Student: The target is shikimate dehydrogenase (NADP(+)) from Verrucomicrobiota, and the site is a beta strand with its neighbouring helices and loops.

The target sequence is: MSKPPRLAVIGHPVSHSASPRMHQPALDDAGVDASYIAIDVEPGKVKEAFSKMQEEGYIGCNVTVPHKLEAMEICDELTDDAKALGATNTIVFREDGTILGHNTDGAGLSQAILEDFGKSLSELRILILGAGGGAGRAIATQCCREGAPAVYLSNRTIEKLEPIAIDLVDNHGGKLVTTLSTDTESLIEAASRVDLIINATSLGLKPSDPLPLPEEALLSRHMVYDAIYNPPVTPLLKAASEVGAKTSNGLSMLLHQGAFAFEAWFGIKPNLELMHKALLQK

The starting design, an 88-residue minibinder, is: ELEEELERFLESDDDDDKRKFIAKHGGEKMYISSRKAKKPNDRYLKVYRKPDGGDDDDDDDDETTYIPFDDDDSIEEIIELLKEVLDF

How is each candidate judged?

Tutor: Against the template, meaning the best design so far, on which its substitution is made. The structures and the effects on the interface all come from computation, not from experiment.

Student: Then take T64V, in binder strand 4. The backbone of T64 hydrogen-bonds to that of target T179. What happens?

Tutor: Computed binding goes up, and this candidate becomes the template. Valine keeps the backbone bond, and binder D62 no longer sits near the like charge of target D183. Valine favours strands, so it may steady the pairing between the chains.

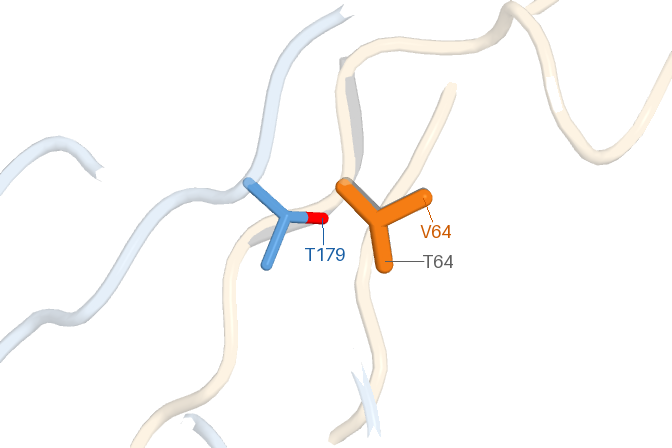
T64V beside target T179, with the old side chain in gray, the new one in orange and target residues in blue. These views use one predicted model apiece and draw its polar contacts as dashes; some don't hold up in repeat predictions, and the text doesn't count them.

Student: What about A37V? This binder loop alanine only grazes target D170.

Tutor: Predicted affinity is lower, so A37 stays. Valine makes no lasting contact with the target, although binder R49 gains a salt bridge to target E189. These contacts do not explain the decline.

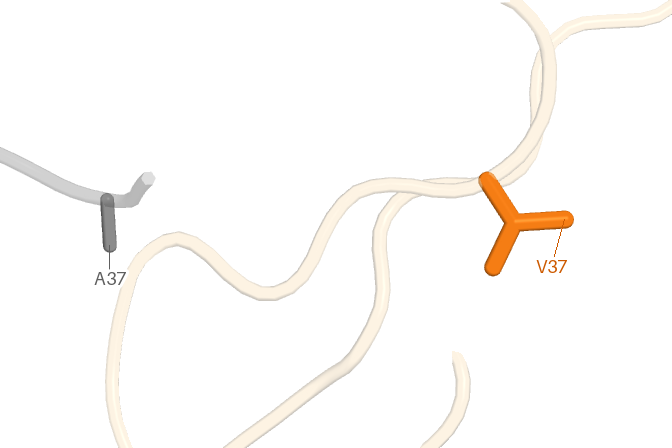
A37V, with the old binder laid onto the new pose and no target residue near enough to draw.

Student: D61, in a binder loop, lightly brushes target I158 and S181. How does D61P fare?

Tutor: It is predicted to strengthen binding and joins T64V in the template. Proline has no persistent target contact itself, but binder D62 gains a backbone hydrogen bond with target S181, and binder E63 settles against target L180. Proline restricts the backbone and may hold these neighbours in a useful shape, even though D62 is again near target D183.

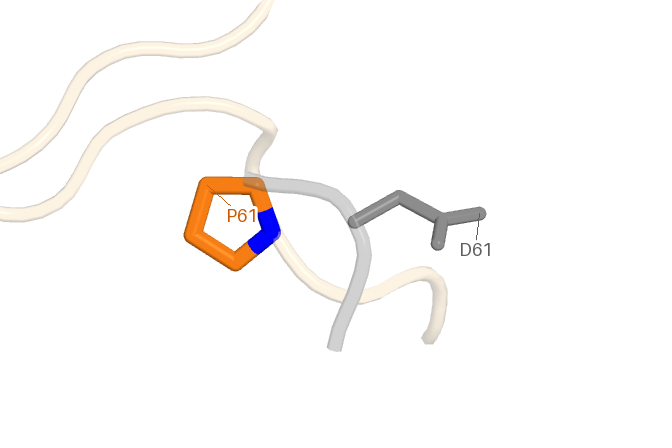
D61P, with the old binder superposed on the new pose and no target residue within drawing range.

Student: In binder strand 4, T65 rests on target L176 and hydrogen-bonds to target T178. What does T65L do?

Tutor: Computed binding goes down sharply, and the template is unchanged. Leucine lies against both residues but has no hydroxyl for the hydrogen bond. Its packing probably fails to repay the lost polar interaction.

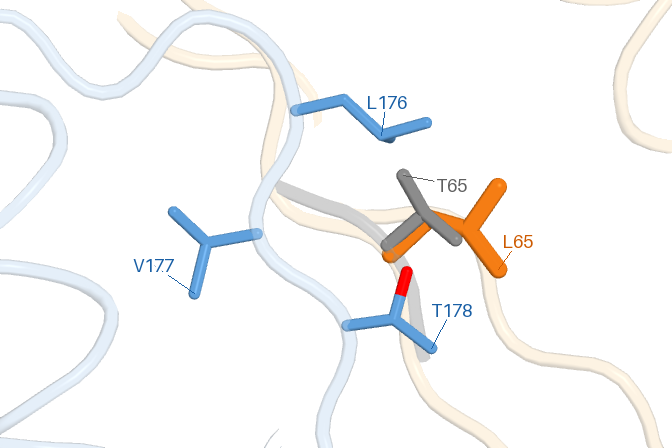
T65L with target L176, V177 and T178.

Student: And T65I, replacing that same threonine on target L176 and T178?

Tutor: Predicted affinity is much lower, so it is set aside. Isoleucine is beta-branched like threonine and still touches L176, but the bond to T178 is gone. Similar branching seems to be no replacement for the hydroxyl.

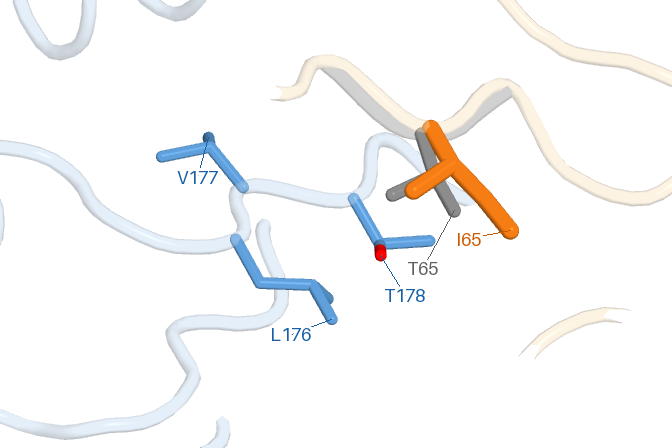
T65I alongside target L176, V177 and T178.

Student: L81, in binder helix 2, also leans on target L176. What comes of L81F?

Tutor: It is expected to reduce affinity greatly, and L81 remains. Phenylalanine still reaches L176, while binder R49 comes near the like charge of target R193. The bulkier ring may fit poorly, though the contacts give no clear cause.

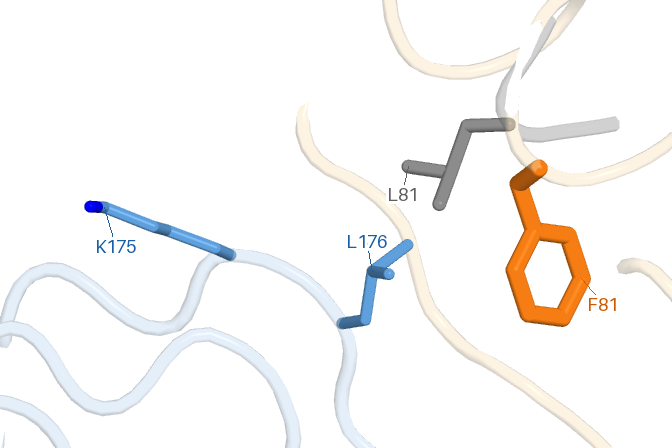
L81F near target K175 and L176.

Student: What if binder T65, with its contact to target L176 and bond to T178, is changed by T65Y?

Tutor: Computed binding goes down steeply, so threonine stays. Tyrosine covers L176 and T178 and hydrogen-bonds to target R193, while binder E63 loses its packing against T178. A hydroxyl so far from the backbone may disturb the arrangement around R193 without replacing the bond to T178.

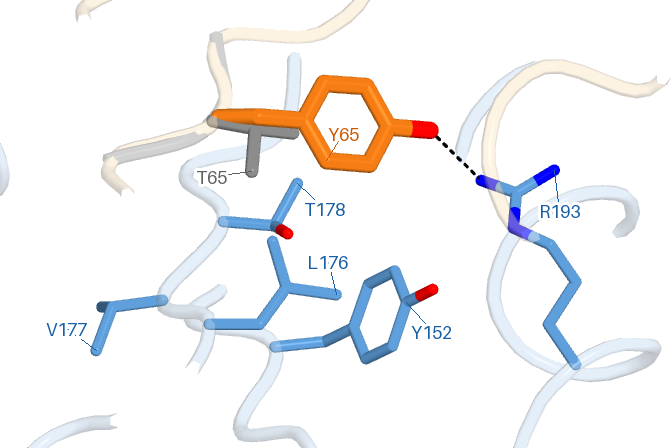
T65Y among target Y152, L176, V177, T178 and R193.

Student: Binder I67, in strand 4, has only glancing contact with target V169 and K175. How about I67Y?

Tutor: There is a large fall in computed binding, so the template keeps I67. Tyrosine presses against target L176, and binder L81 loses its contact there. The larger side chain may be crowding its neighbour.

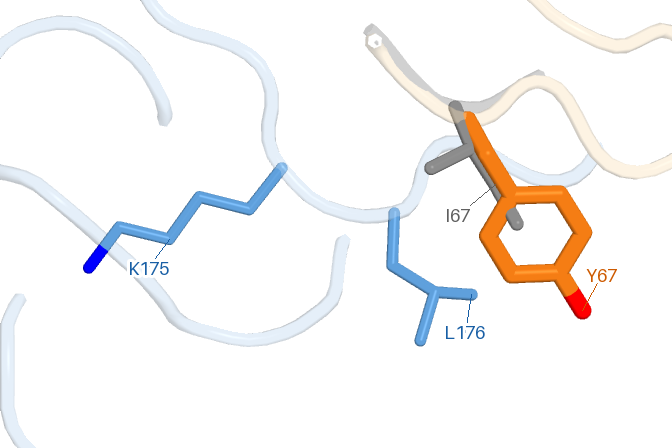
I67Y next to target K175 and L176.

Student: K39D reverses a charge in a binder loop, where the lysine just skims target D170 and N171. What happens?

Tutor: It is predicted to weaken binding greatly and is not carried forward. Aspartate finds no stable partner on the target. Even with little direct contact, lysine may be attracted to the acidic D170, whereas aspartate would be repelled.

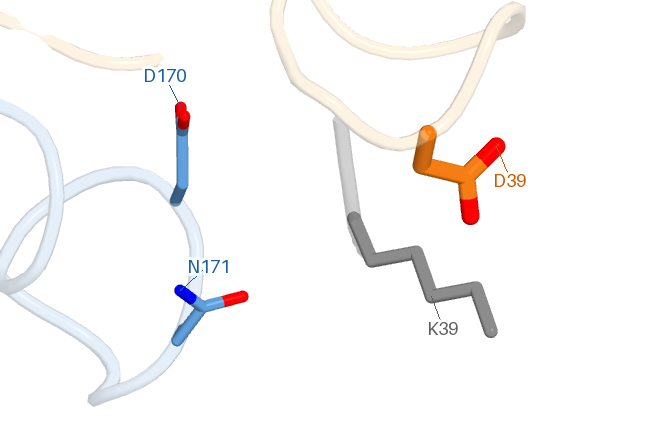
K39D with target D170 and N171.

Student: P68, in binder strand 4, nestles against target V169, G174 and K175. What follows from P68A?

Tutor: Predicted affinity is far lower, and proline stays. Alanine still touches V169 and gains a backbone hydrogen bond with K175, but the packing against G174 and K175 disappears. The fit of the proline ring appears to be worth more than the added bond.

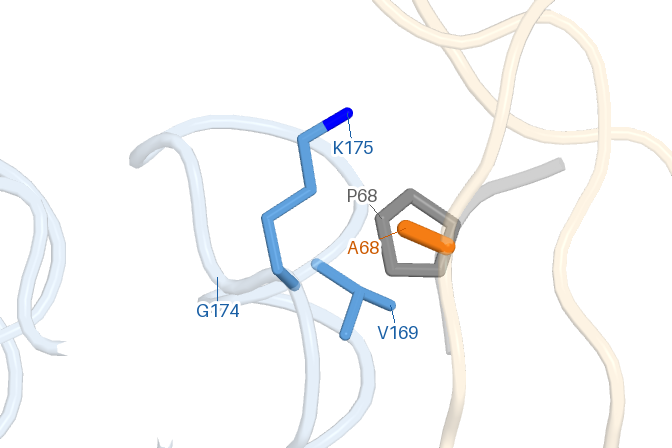
P68A beside target V169, G174 and K175.

Student: What about T65F? Binder T65 still contacts target L176 and hydrogen-bonds to target T178.

Tutor: This substitution is expected to enhance affinity and enters the template. The ring lies across L176 and T178. Binder R35 gains a salt bridge to target E162, binder D62 a hydrogen bond to target S181, and binder I67 a contact with L176, while binder E63 and L81 lose some packing. A flat ring may cover this surface better than leucine or isoleucine, without tyrosine's hydroxyl to accommodate.

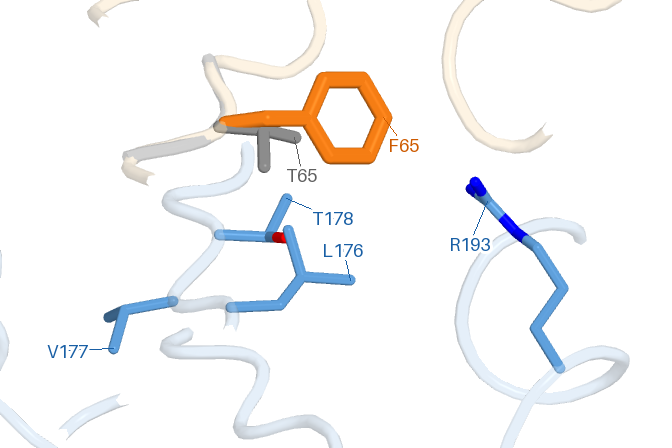
T65F with target L176, V177, T178 and R193.

Student: And F65S, exchanging that ring on target L176 and T178 for a small polar group?

Tutor: Computed binding holds about level, and F65 stays. Serine restores the hydrogen bond to T178, and binder E63 again rests on that residue. The position seems to accept either a short hydroxyl side chain or a plain aromatic ring.

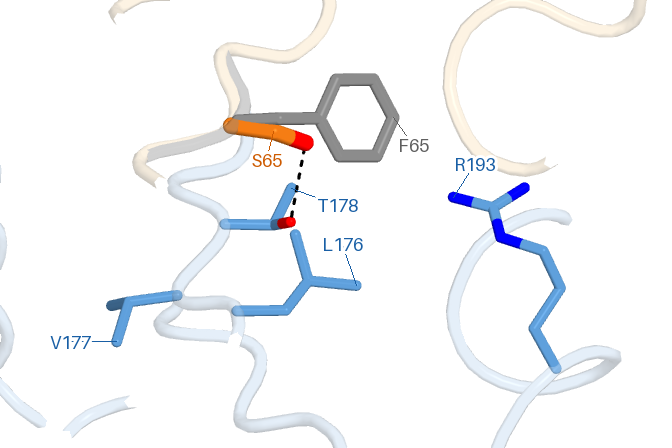
F65S near target L176, V177, T178 and R193.

Student: E84, in binder helix 2, makes only faint contact with target R125. What does E84F do?

Tutor: It is expected to reduce affinity severely, so E84 is retained. Phenylalanine has no consistent target contact, and the binder loses R35's salt bridge to target E162 and a hydrogen bond from D62 to target S181. Losing attraction to R125 may contribute, but the distant changes have no obvious cause.

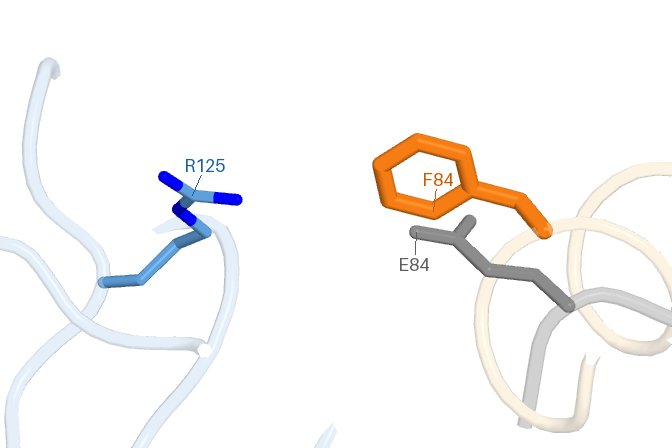
E84F beside target R125.

Student: Binder D42 sits in a loop with no regular target contact in this template. How does D42N compare?

Tutor: Predicted affinity is essentially unchanged, and the template keeps D42. Asparagine does not engage the target either, which suggests this charge matters little.

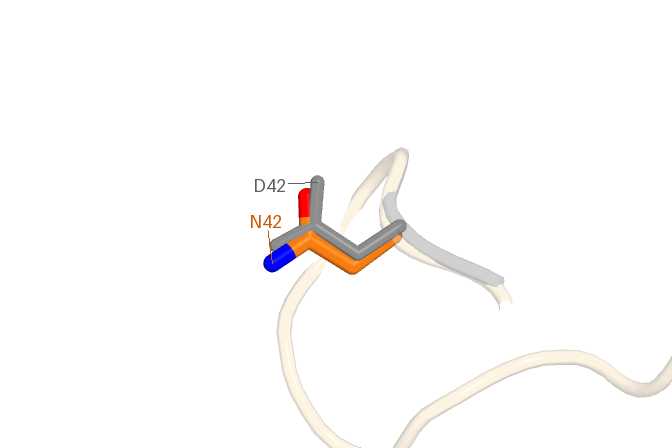
D42N, with no target residue close enough to show.

Student: E63, in binder strand 4, forms a salt bridge with target R193. What about E63A?

Tutor: Computed binding goes down a long way, and E63 stays. Alanine only brushes target T178, T179 and L180. The bridge to R193 is gone, binder R49 comes near that positive charge, and binder R35 loses its bridge to target E162. A new bridge from R49 to target E189 apparently cannot compensate.

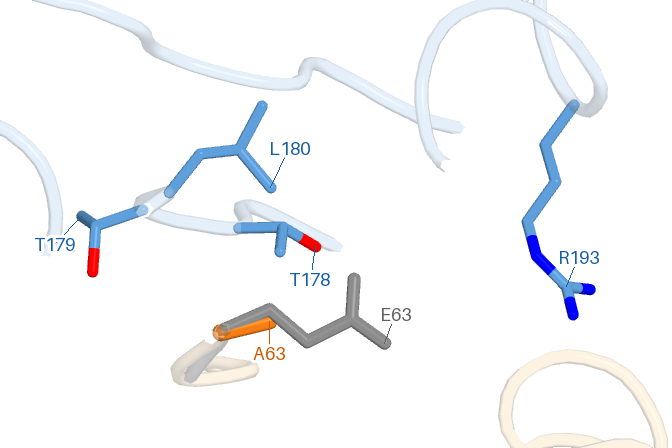
E63A with target T178, T179, L180 and R193.

Student: Which design is best overall?

Tutor: D61P/T64V/T65F, with a confidently modelled interface and much higher predicted affinity than the start. Its sequence is: ELEEELERFLESDDDDDKRKFIAKHGGEKMYISSRKAKKPNDRYLKVYRKPDGGDDDDDDPDEVFYIPFDDDDSIEEIIELLKEVLDF

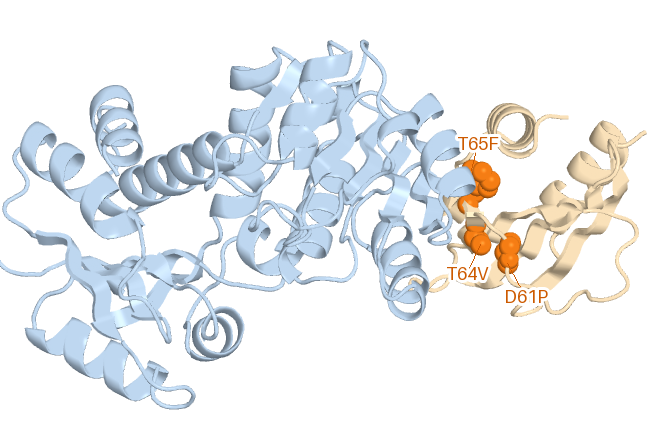
The whole final complex, with the target pale blue, the binder pale orange and the D61P/T64V/T65F side chains as orange spheres.

Student: So what does this target want from a binder?

Tutor: The predictions favour backbone pairing of binder D62, V64 and Y66 with target S181, T179 and V177, supported by proline at 61 and strand-forming valine at 64. They also favour an acidic side chain at binder 63 to meet target R193, and a proline at 68 against target V169, G174 and K175. At binder 65, phenylalanine or serine does best. In the model, binder Y44 and Y66 also cover target I166, and binder R35 and K46 pair with target E162, though no substitution tests them.

The predictions disfavour leucine, isoleucine or tyrosine at binder 65, the bulkier I67Y and L81F around target L176, and alanine at binder 63 or 68. They also count against A37V, K39D and E84F, so even positions at the fringe of the interface need care.